The target is a chromosome assembly-related protein from Streptococcus, or possibly one domain of it. The site is mostly helical, with an acidic stretch on one helix, a tyrosine-rich surface near the C-terminus, and the loop that ends the chain. The binder is a nanobody of 118 residues.

Target sequence: MMNLKYFKSLSLITLLSLSAFAGTYQAKTYADDTTHSSSLNINVKSVEKKLADADKEAEPIYSKMDKIQKRIKTIRADKLTSYEKSLTKKINTLNEKHQQLLETFYSQLGDKRWHSKTEALDLVSKSNLSHSDKSQLNSYFKDYYTYQRELNQKYHNFKKLTRSQENKLKTLTQKADAIYKKHGITKDILKAYYAQKGMKAD

Starting nanobody: EVQLVESGGGLVQPGGSLTLSCAASGFIFSGFFMAWYRQAPGKKRELVAAITTDGSRLYMDSVKGRFTISRDNAKNSVYLQMNSLRAEDTAVYYCARTRNDIFTASSWGQGTLVTVSS

The predicted pose of the binder on its target:
């Protein structure tokens, strides 16, 4: 029943999701974080003009950001993606080979977790399993963490290759945010603008 | 280049349901607001629903409670689940990429036709 909690100890997929990080450069969340009334008196035509002027001023910045993100995607495809595919296949094959043994081991863990190879091997040694089963689990975790380390090394190299581009994206995001702020565009003004133009929040 | 490809349109009876999908490429999908617009014959294109980068959702009054916008950043996709369809929902539906002004799309798809007819 609780097999999902053990997938956090196998953190391969968490490493592979870093490319989605680029989505945090722009506007922060529009989640409902104000509790005071958003009964701002706004002039819709004035806000429309401010948004149009800000969008026009920010367009070269967004164009540069799009090009940098495309370059990062190309570098990822060249330097990381094939290793992700190969190592994911190896891990899936390893998990299939040991599936029944892993389920038995996980069933003994209750709320216990591990965060490293050393901790996983320690849990195996303390488990209520046969010597043969413990030997197989030790081999499993050694192989698993070898593949994990290989992927981490490729990811680290990818991060080094893209550090300059990521820094440029951070700077460009700050410049774009400053443009909207200069034109008087705040979260509260945007929320009032959307509502006054007939859009309802979920 | 930015590409937005809609699918899932078709003919459906009043009260029926339909799911529209939009596959996006050529930009950092998770960094933009996404929207569905529609254009009925003889009418101006109108914003139907928008979803922000953090997953906040906005709907026009006539579809709120019937339509659900969602996004899957891992698949670079945005969806529109349409329930309790009415004849007035008949339109070409467009996927759009937007910025802070969700009423001004920066990029459009080619559209997918939804016909609600008995």
């Amino acid at each position: 029943m609780m097999n999902l909690k053990y997938f956090k100890s196998l953190s391969l997929i968490t490493l592979l999701s870093l490319s989605a990080f680029a989505g945090t450069y722009q506007a922060k969340t529009y989640a409902d974080d104000t509790t005071h009334s958003s009964s701002l008196n706004i002039n819709v035509k004035s806000v429309e003009k401010k948004l149009a002027d800000a969008d026009k001023e920010a367009e070269p910045i967004y164009s540069k950001m799009d090009k940098i993100q495309k370059r990062i995607k190309t570098i990822r495809a060249d330097k990381l993606t094939s290793y992700e595919k190969s190592l994911t296949k190896k891990i899936n094959t390893l998990n299939e080979k040991h599936q029944q043994l892993l389920e038995t081991f996980y069933s003994q863990l209750g709320d216990k977790r591990w965060h490293s190879k050393t901790e996983a091997l320690d849990l195996v040694s303390k488990s209520n399993l046969s010597h043969s089963d413990k030997s197989q689990l030790n081999s499993y975790f050694k192989d698993y963490y070898t593949y994990q380390r290989e992927l981490n090394q490729k990811y680290h190299n990818f991060k080094k290759l893209t550090r300059s581009q990521e820094n440029k994206l951070k700077t460009l995001t700050q410049k774009a945010d400053a443009i909207y702020k200069k034109h008087g565009i705040t979260k509260d003004i945007l929320k009032a603008y959307y509502a006054q133009k007939g859009m309802k929040a979920d | 280049e930015v590409q937005l490809v809609e699918s899932g349109g078709g003919l459906v009876q009043p009260g029926g349901s339909l799911t529209l999908s939009c596959a996006a490429s050529g930009f950092i999908f998770s960094g933009f607001f996404m929207a569905w617009y529609r254009q009925a014959p003889g009418k101006k294109r109108e914003l139907v629903a928008a979803i922000t980068t953090d997953g906040s959702r906005l709907y026009m009054d006539s579809v709120k409670g019937r339509f659900t916008i969602s996004r899957d950043n891992a698949k670079n996709s945005v969806y529109l689940q349409m329930n309790s369809l009415r004849a007035e929902d008949t339109a070409v539906y467009y996927c759009a990429r937007t910025r802070n002004d969700i009423f001004t799309a920066s990029s459009w798809g080619q559209g997918t036709l939804v016909t609600v007819s008995s």

Every structure and outcome here comes from computation, with no assay behind it. Numbering is sequential along each chain and follows no antibody scheme.

In the starting model, the nanobody's CDR3 lies against target Tyr180, Leu190, Tyr193 and Tyr194. CDR2 pairs its backbone with target Lys200 and Asp202, and CDR1 reaches target Gln69. Each mutant is made from and compared with the incumbent, meaning the best design up to that point.

The CDR1 substitution p.Phe32Tyr ranks higher and becomes the incumbent. The original phenylalanine only grazes target Asp66. Tyrosine rests against both Tyr62 and Asp66 of the target and hydrogen-bonds to the latter, while the backbone of binder Ile28 gains its own hydrogen bond to that aspartate. The likely explanation is that the added hydroxyl gives a nearby carboxylate a partner at no cost in aromatic surface.

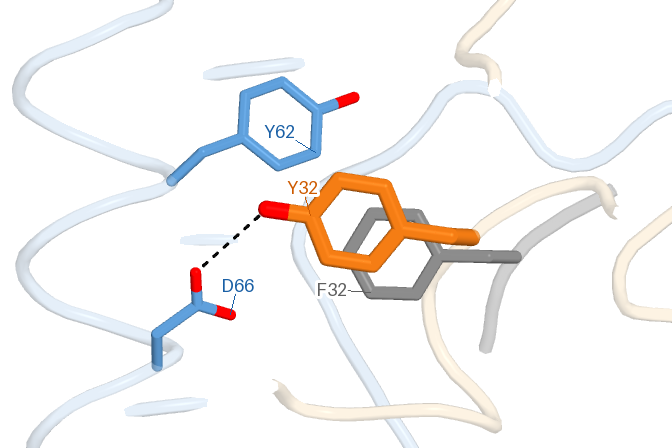
Binder p.Phe32Tyr, with the old side chain in gray, the new one in orange, and target Tyr62 and Asp66 in blue. These views use one predicted model apiece and draw its polar contacts as dashes; the discussion ignores those that don't recur across predictions.

In CDR3, p.Phe103Leu ranks far lower. Binder Phe103 sits among target Tyr193, Tyr194, Lys197 and Met199, and with leucine there the nanobody can no longer be placed reliably. Leucine keeps the hydrophobic character but is smaller and lacks a flat face, so it probably cannot cover this patch as the ring does.

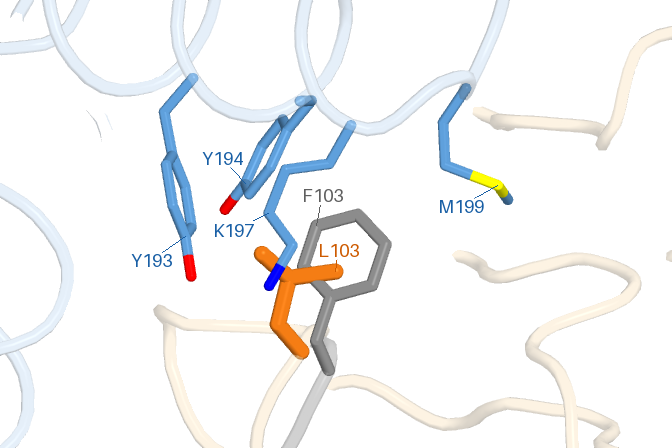
Binder p.Phe103Leu laid onto the incumbent's pose, with target Tyr193, Tyr194, Lys197 and Met199.

The double mutant p.Asn100Ile/p.Ile102Tyr is strongly disfavored by the calculation. In the incumbent, Asn100 contacts target Tyr180 and Leu190 and hydrogen-bonds through its backbone to target Tyr194, on which binder Ile102 also leans. The mutant yields no trustworthy complex. A branched residue at 100 might distort the loop, or a large ring at 102 might crowd it, but the two effects cannot be separated.

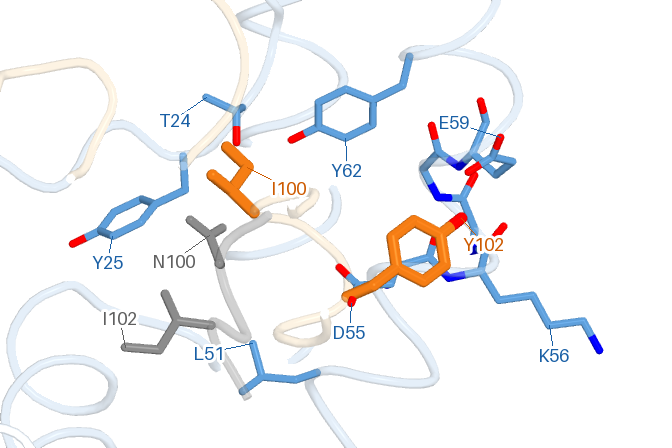
Binder p.Asn100Ile/p.Ile102Tyr overlaid on the incumbent's pose, with target residues including Tyr25, Leu51, Asp55, Glu59 and Tyr62.

The pair p.Arg57Ser/p.Ile102Asp is expected to hurt badly. Binder Arg57 lies along target Asp202, forming a salt bridge with it in the starting model, and binder Ile102 offers a nonpolar surface to target Tyr194. The mutant's placement is too uncertain to read contacts from. Losing a positive charge beside an acid and putting a carboxylate against an aromatic ring are both plausible costs.

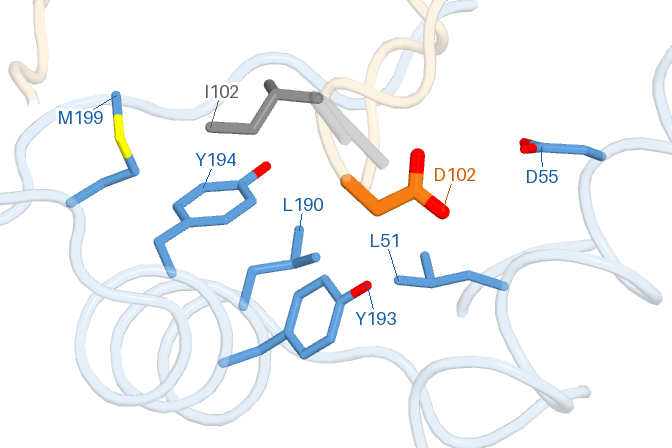
Binder p.Ile102Asp superimposed on the incumbent's pose, with target Leu51, Asp55, Leu190, Tyr193, Tyr194 and Met199.

Back in CDR1, p.Ile28Ala is favored and is carried forward with Tyr32. Isoleucine touches target Asp66 and Gln69, whereas alanine settles against target Met65 and keeps the backbone hydrogen bond to Asp66. Elsewhere, binder Ile102 picks up target Met199, and binder Lys64 loses its packing against target Lys200. A methyl group may simply fit this helix more comfortably than a branched side chain does.

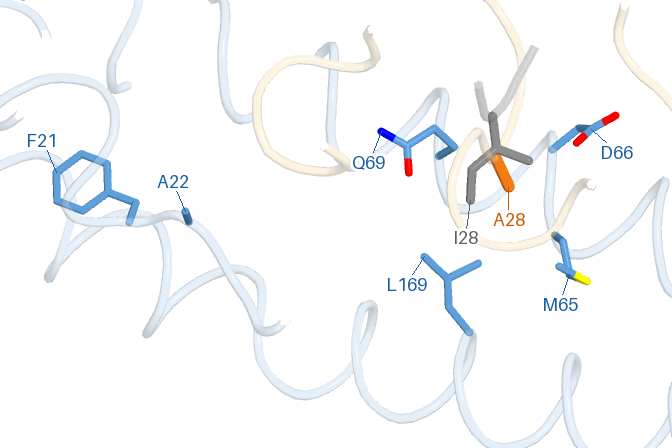
Binder p.Ile28Ala with target residues including Met65, Asp66, Gln69 and Leu169.

With p.Asp101Leu, the design ranks much lower. Binder Asp101 contacts target Leu51 and Tyr193 and hydrogen-bonds to that tyrosine, and no dependable pose emerges once it is replaced. Those neighbors might seem to invite a hydrophobic residue, but a leucine side chain cannot accept a hydrogen bond. That suggests the polar interaction matters, although aspartate could also be supporting the shape of the loop.

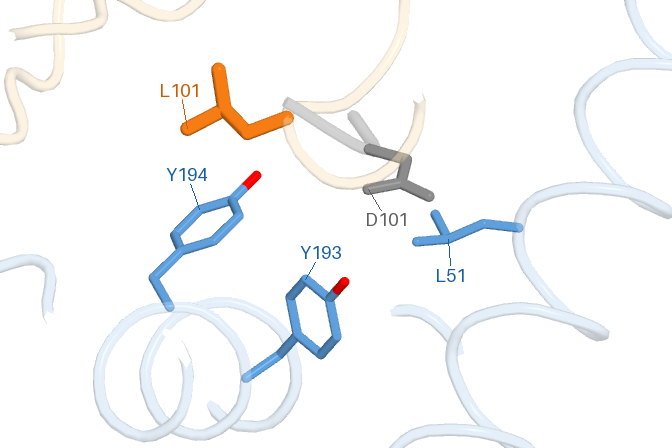
Binder p.Asp101Leu beside target Leu51, Tyr193 and Tyr194.

The substitution p.Tyr32Asn is expected to hurt. Where tyrosine engages target Tyr62 and Asp66, asparagine makes no persistent contact. Binder Arg99 also loses a hydrogen bond to the backbone of target Asp55, and binder Ile102 parts from target Met199. Taken with the original phenylalanine, this implies that position 32 needs both reach and a polar tip, and asparagine supplies only the polarity.

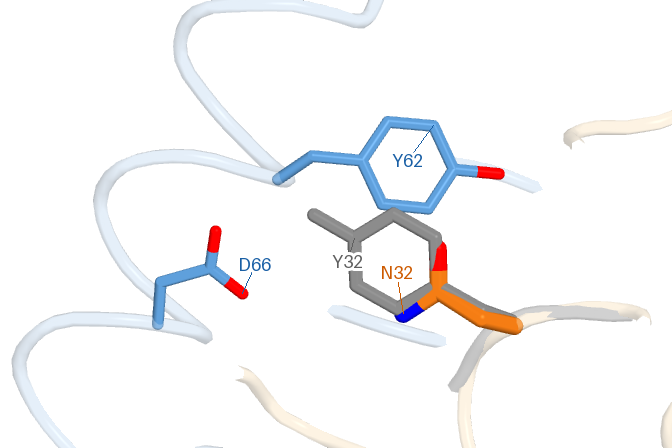
Binder p.Tyr32Asn with target Tyr62 and Asp66.

Nearby, p.Phe27Ser ranks below the incumbent. Binder Phe27 makes only glancing contact with target Asp66 and Gln69. Serine does rest against that glutamine, but the nanobody shifts: its Ala28 loses both target Met65 and the hydrogen bond to Asp66, and its Tyr32 no longer packs against that aspartate. The phenylalanine probably holds CDR1 in shape, which would let it matter while hardly meeting the target.

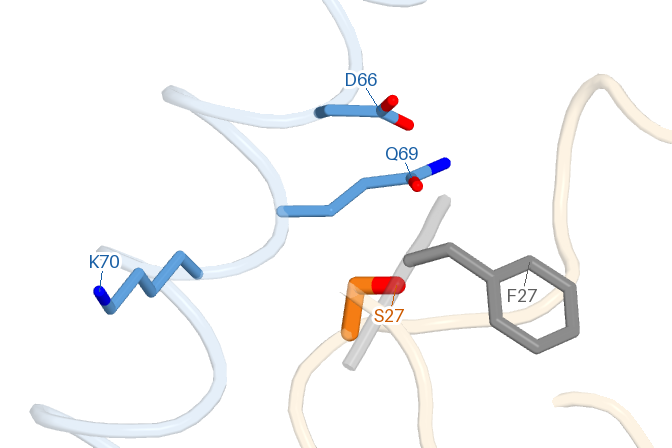
Binder p.Phe27Ser with target Asp66, Gln69 and Lys70.

In CDR2, p.Asp54Asn is disfavored. Aspartate forms a salt bridge with target Lys187, while asparagine gives that up and merely brushes target Gln26. Binder Lys64 regains target Lys200, and binder Ile102 loses target Met199. Because the amide is nearly the same size as the acid, the missing charge is the most likely cause.

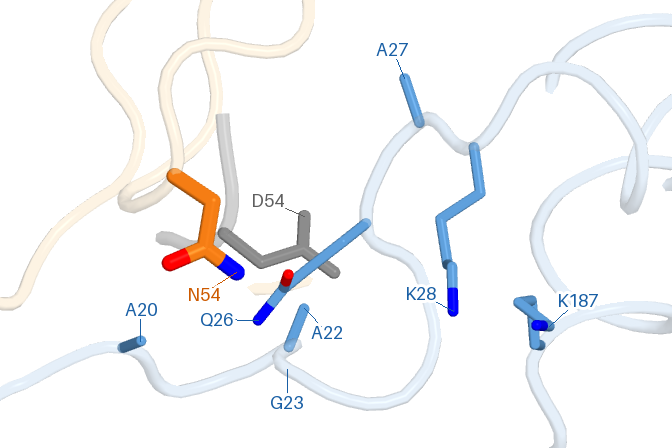
Binder p.Asp54Asn with target residues including Gln26, Lys28 and Lys187.

The mutant p.Ile102Trp falls far down the ranking. In the incumbent, isoleucine lies against target Tyr194 and Met199, but with tryptophan the prediction settles on no convincing arrangement. The indole is presumably too bulky. This agrees with the double mutants carrying tyrosine or aspartate here, and it points to a preference for a modest aliphatic side chain.

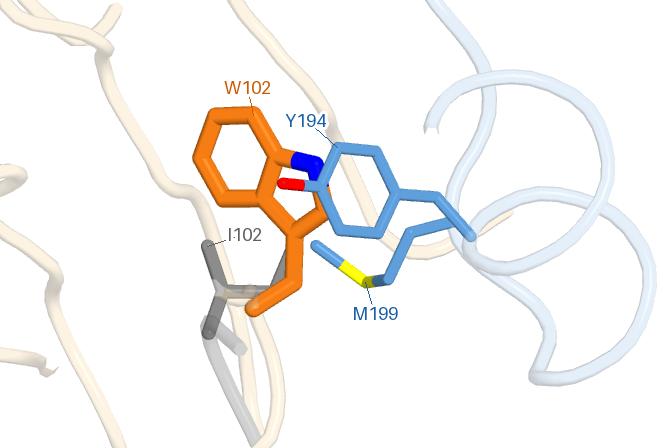
Binder p.Ile102Trp laid onto the incumbent's pose, with target Tyr194 and Met199.

At the start of CDR2, p.Ala50Tyr is heavily disfavored. Alanine scarcely reaches target Met199, and the tyrosine mutant has no reliable binding mode. So slight a contact does not explain so large a drop. One possibility is that the ring has no room and pushes neighboring binder residues out of place.

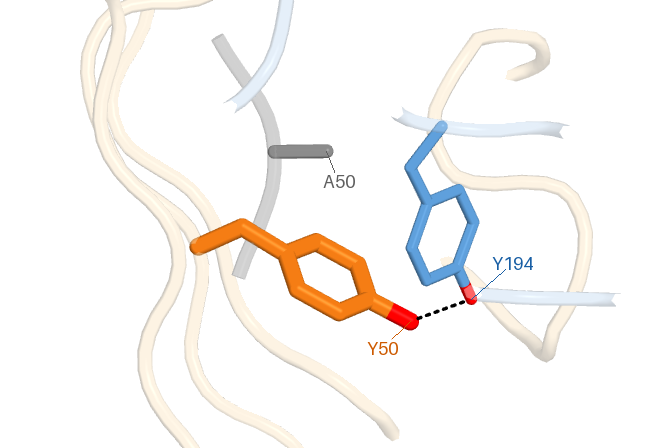
Binder p.Ala50Tyr with target Tyr194.

The combination p.Leu58Phe/p.Asn100Pro is expected to help, and both substitutions join the incumbent. Phenylalanine keeps the contacts that leucine makes with target Tyr194, Met199 and Ala201, and adds target Lys191 and Lys200. Proline preserves the packing against target Tyr180 and Leu190 as well as the backbone hydrogen bond to Tyr194. Binder Lys64 gains target Asp202, while binder Ile102 loses target Met199. The broader ring may cover more surface and proline may stiffen CDR3 in a suitable shape, but this mutant cannot apportion the credit.

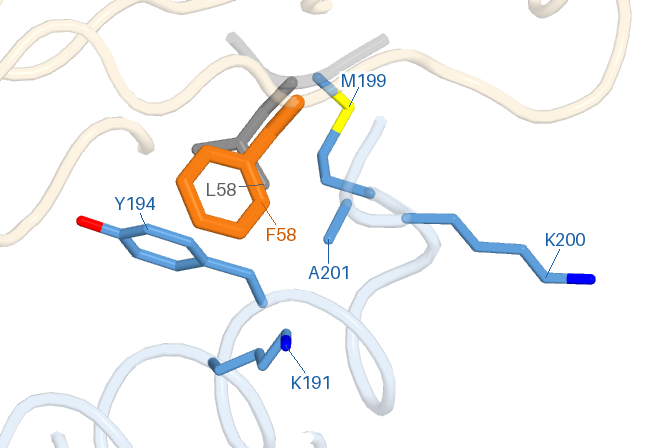
Binder p.Leu58Phe with target Lys191, Tyr194, Met199, Lys200 and Ala201.

On that background, p.Phe58Val ranks about the same, so phenylalanine stays. Valine loses target Lys191 but still meets target Tyr194, Met199, Lys200 and Ala201. The extra reach of the ring therefore appears to count for little.

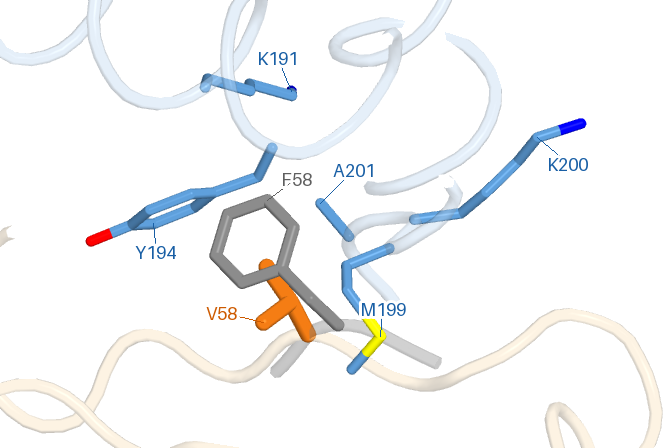
Binder p.Phe58Val beside target Lys191, Tyr194 and Met199 through Ala201.

Together, p.Ala28Val/p.Arg57Ser rank lower. Valine touches target Met65, Gln69 and Leu169 but lacks alanine's backbone hydrogen bond to target Asp66. Serine retains the backbone pairing with target Asp202 and loses arginine's packing against it. Either loss could be responsible. Since Ser57 still permits a defined pose here, the earlier collapse of p.Arg57Ser/p.Ile102Asp may owe more to the aspartate, although the backgrounds differ.

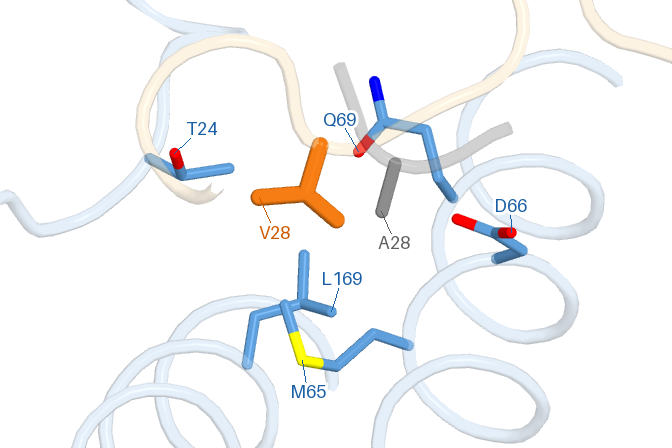
Binder p.Ala28Val with target Thr24, Met65, Asp66, Gln69 and Leu169.

The substitution p.Phe58Asn leaves the ranking essentially unchanged and is not carried forward. Asparagine contacts target Tyr194, Met199 and Ala201, dropping Lys191 and Lys200, and binder Lys64 moves its packing from target Asp202 to Lys200. With aromatic, aliphatic and polar residues faring alike, position 58 looks permissive. That hints that Pro100 drives the gain in the earlier pair, though it is never tested as a lone substitution.

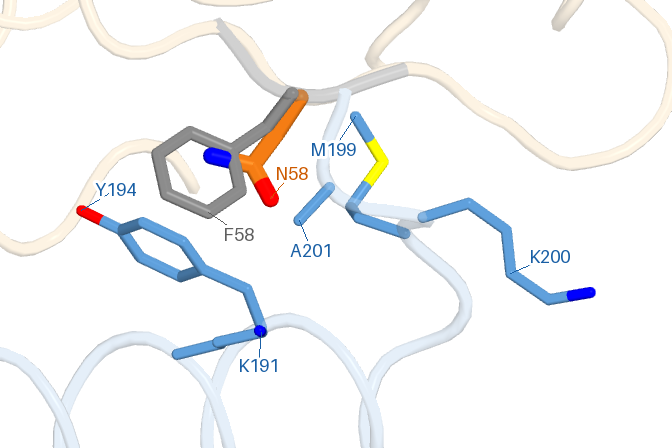
Binder p.Phe58Asn with target Lys191, Tyr194, Met199, Lys200 and Ala201.

One position along, p.Tyr59Gln comes out roughly level, and the incumbent stands. Both residues pair their backbone with target Lys200 and lie against target Asp202. Glutamine adds a hydrogen bond to the backbone of that lysine, while binder Lys64 loses its contact with target Asp202. The important interaction here seems to belong to the main chain, which either residue provides.

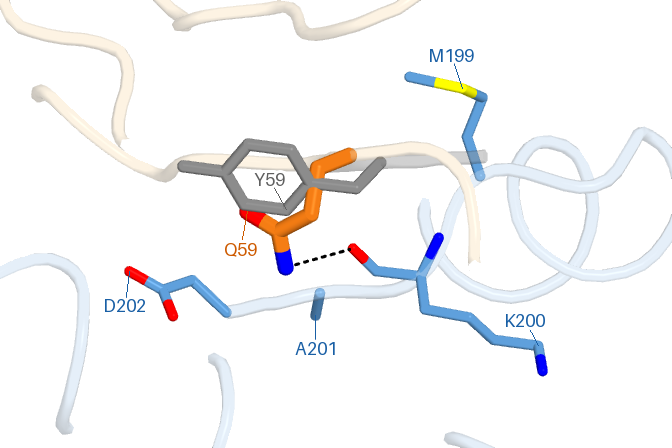
Binder p.Tyr59Gln with target Met199, Lys200, Ala201 and Asp202.

The best design overall is p.Ile28Ala/p.Phe32Tyr/p.Leu58Phe/p.Asn100Pro. It ranks far above the starting nanobody, and its interface is predicted with confidence.

Final nanobody: EVQLVESGGGLVQPGGSLTLSCAASGFAFSGYFMAWYRQAPGKKRELVAAITTDGSRFYMDSVKGRFTISRDNAKNSVYLQMNSLRAEDTAVYYCARTRPDIFTASSWGQGTLVTVSS

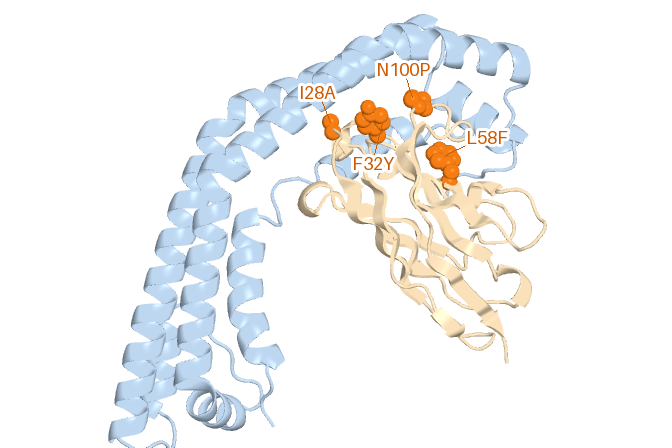
The final complex, with the target in pale blue, the binder in pale orange, and the side chains that differ from the start as orange spheres.

Above all, the predictions favor a CDR3 that closely fits the surface around target Tyr193 and Tyr194. On the binder, that means an aromatic ring at 103, a medium-sized aliphatic residue at 102, a hydrogen-bonding aspartate at 101 and probably proline at 100. Leucine at 101 or 103 and tryptophan at 102 are strongly disfavored, as is tyrosine in place of the small Ala50.

Along the acidic helix, the models favor binder Tyr32 for its reach and hydroxyl, a small residue at 28 whose backbone can bond to target Asp66, and Phe27 as a likely support for the loop. Shortening 27 or 32 to a small polar residue is expected to hurt. In the final model, binder Arg97 and Arg99 also form salt bridges with target Asp66 and Glu59 respectively, though neither arginine is varied.

In CDR2, the calculation prefers a negative charge at 54 opposite target Lys187, and the best design pairs the backbones of 57 and 59 with the target's C-terminal loop. Arginine is the safer choice at 57, while the side chains at 58 and 59 are where the predictions allow the most freedom.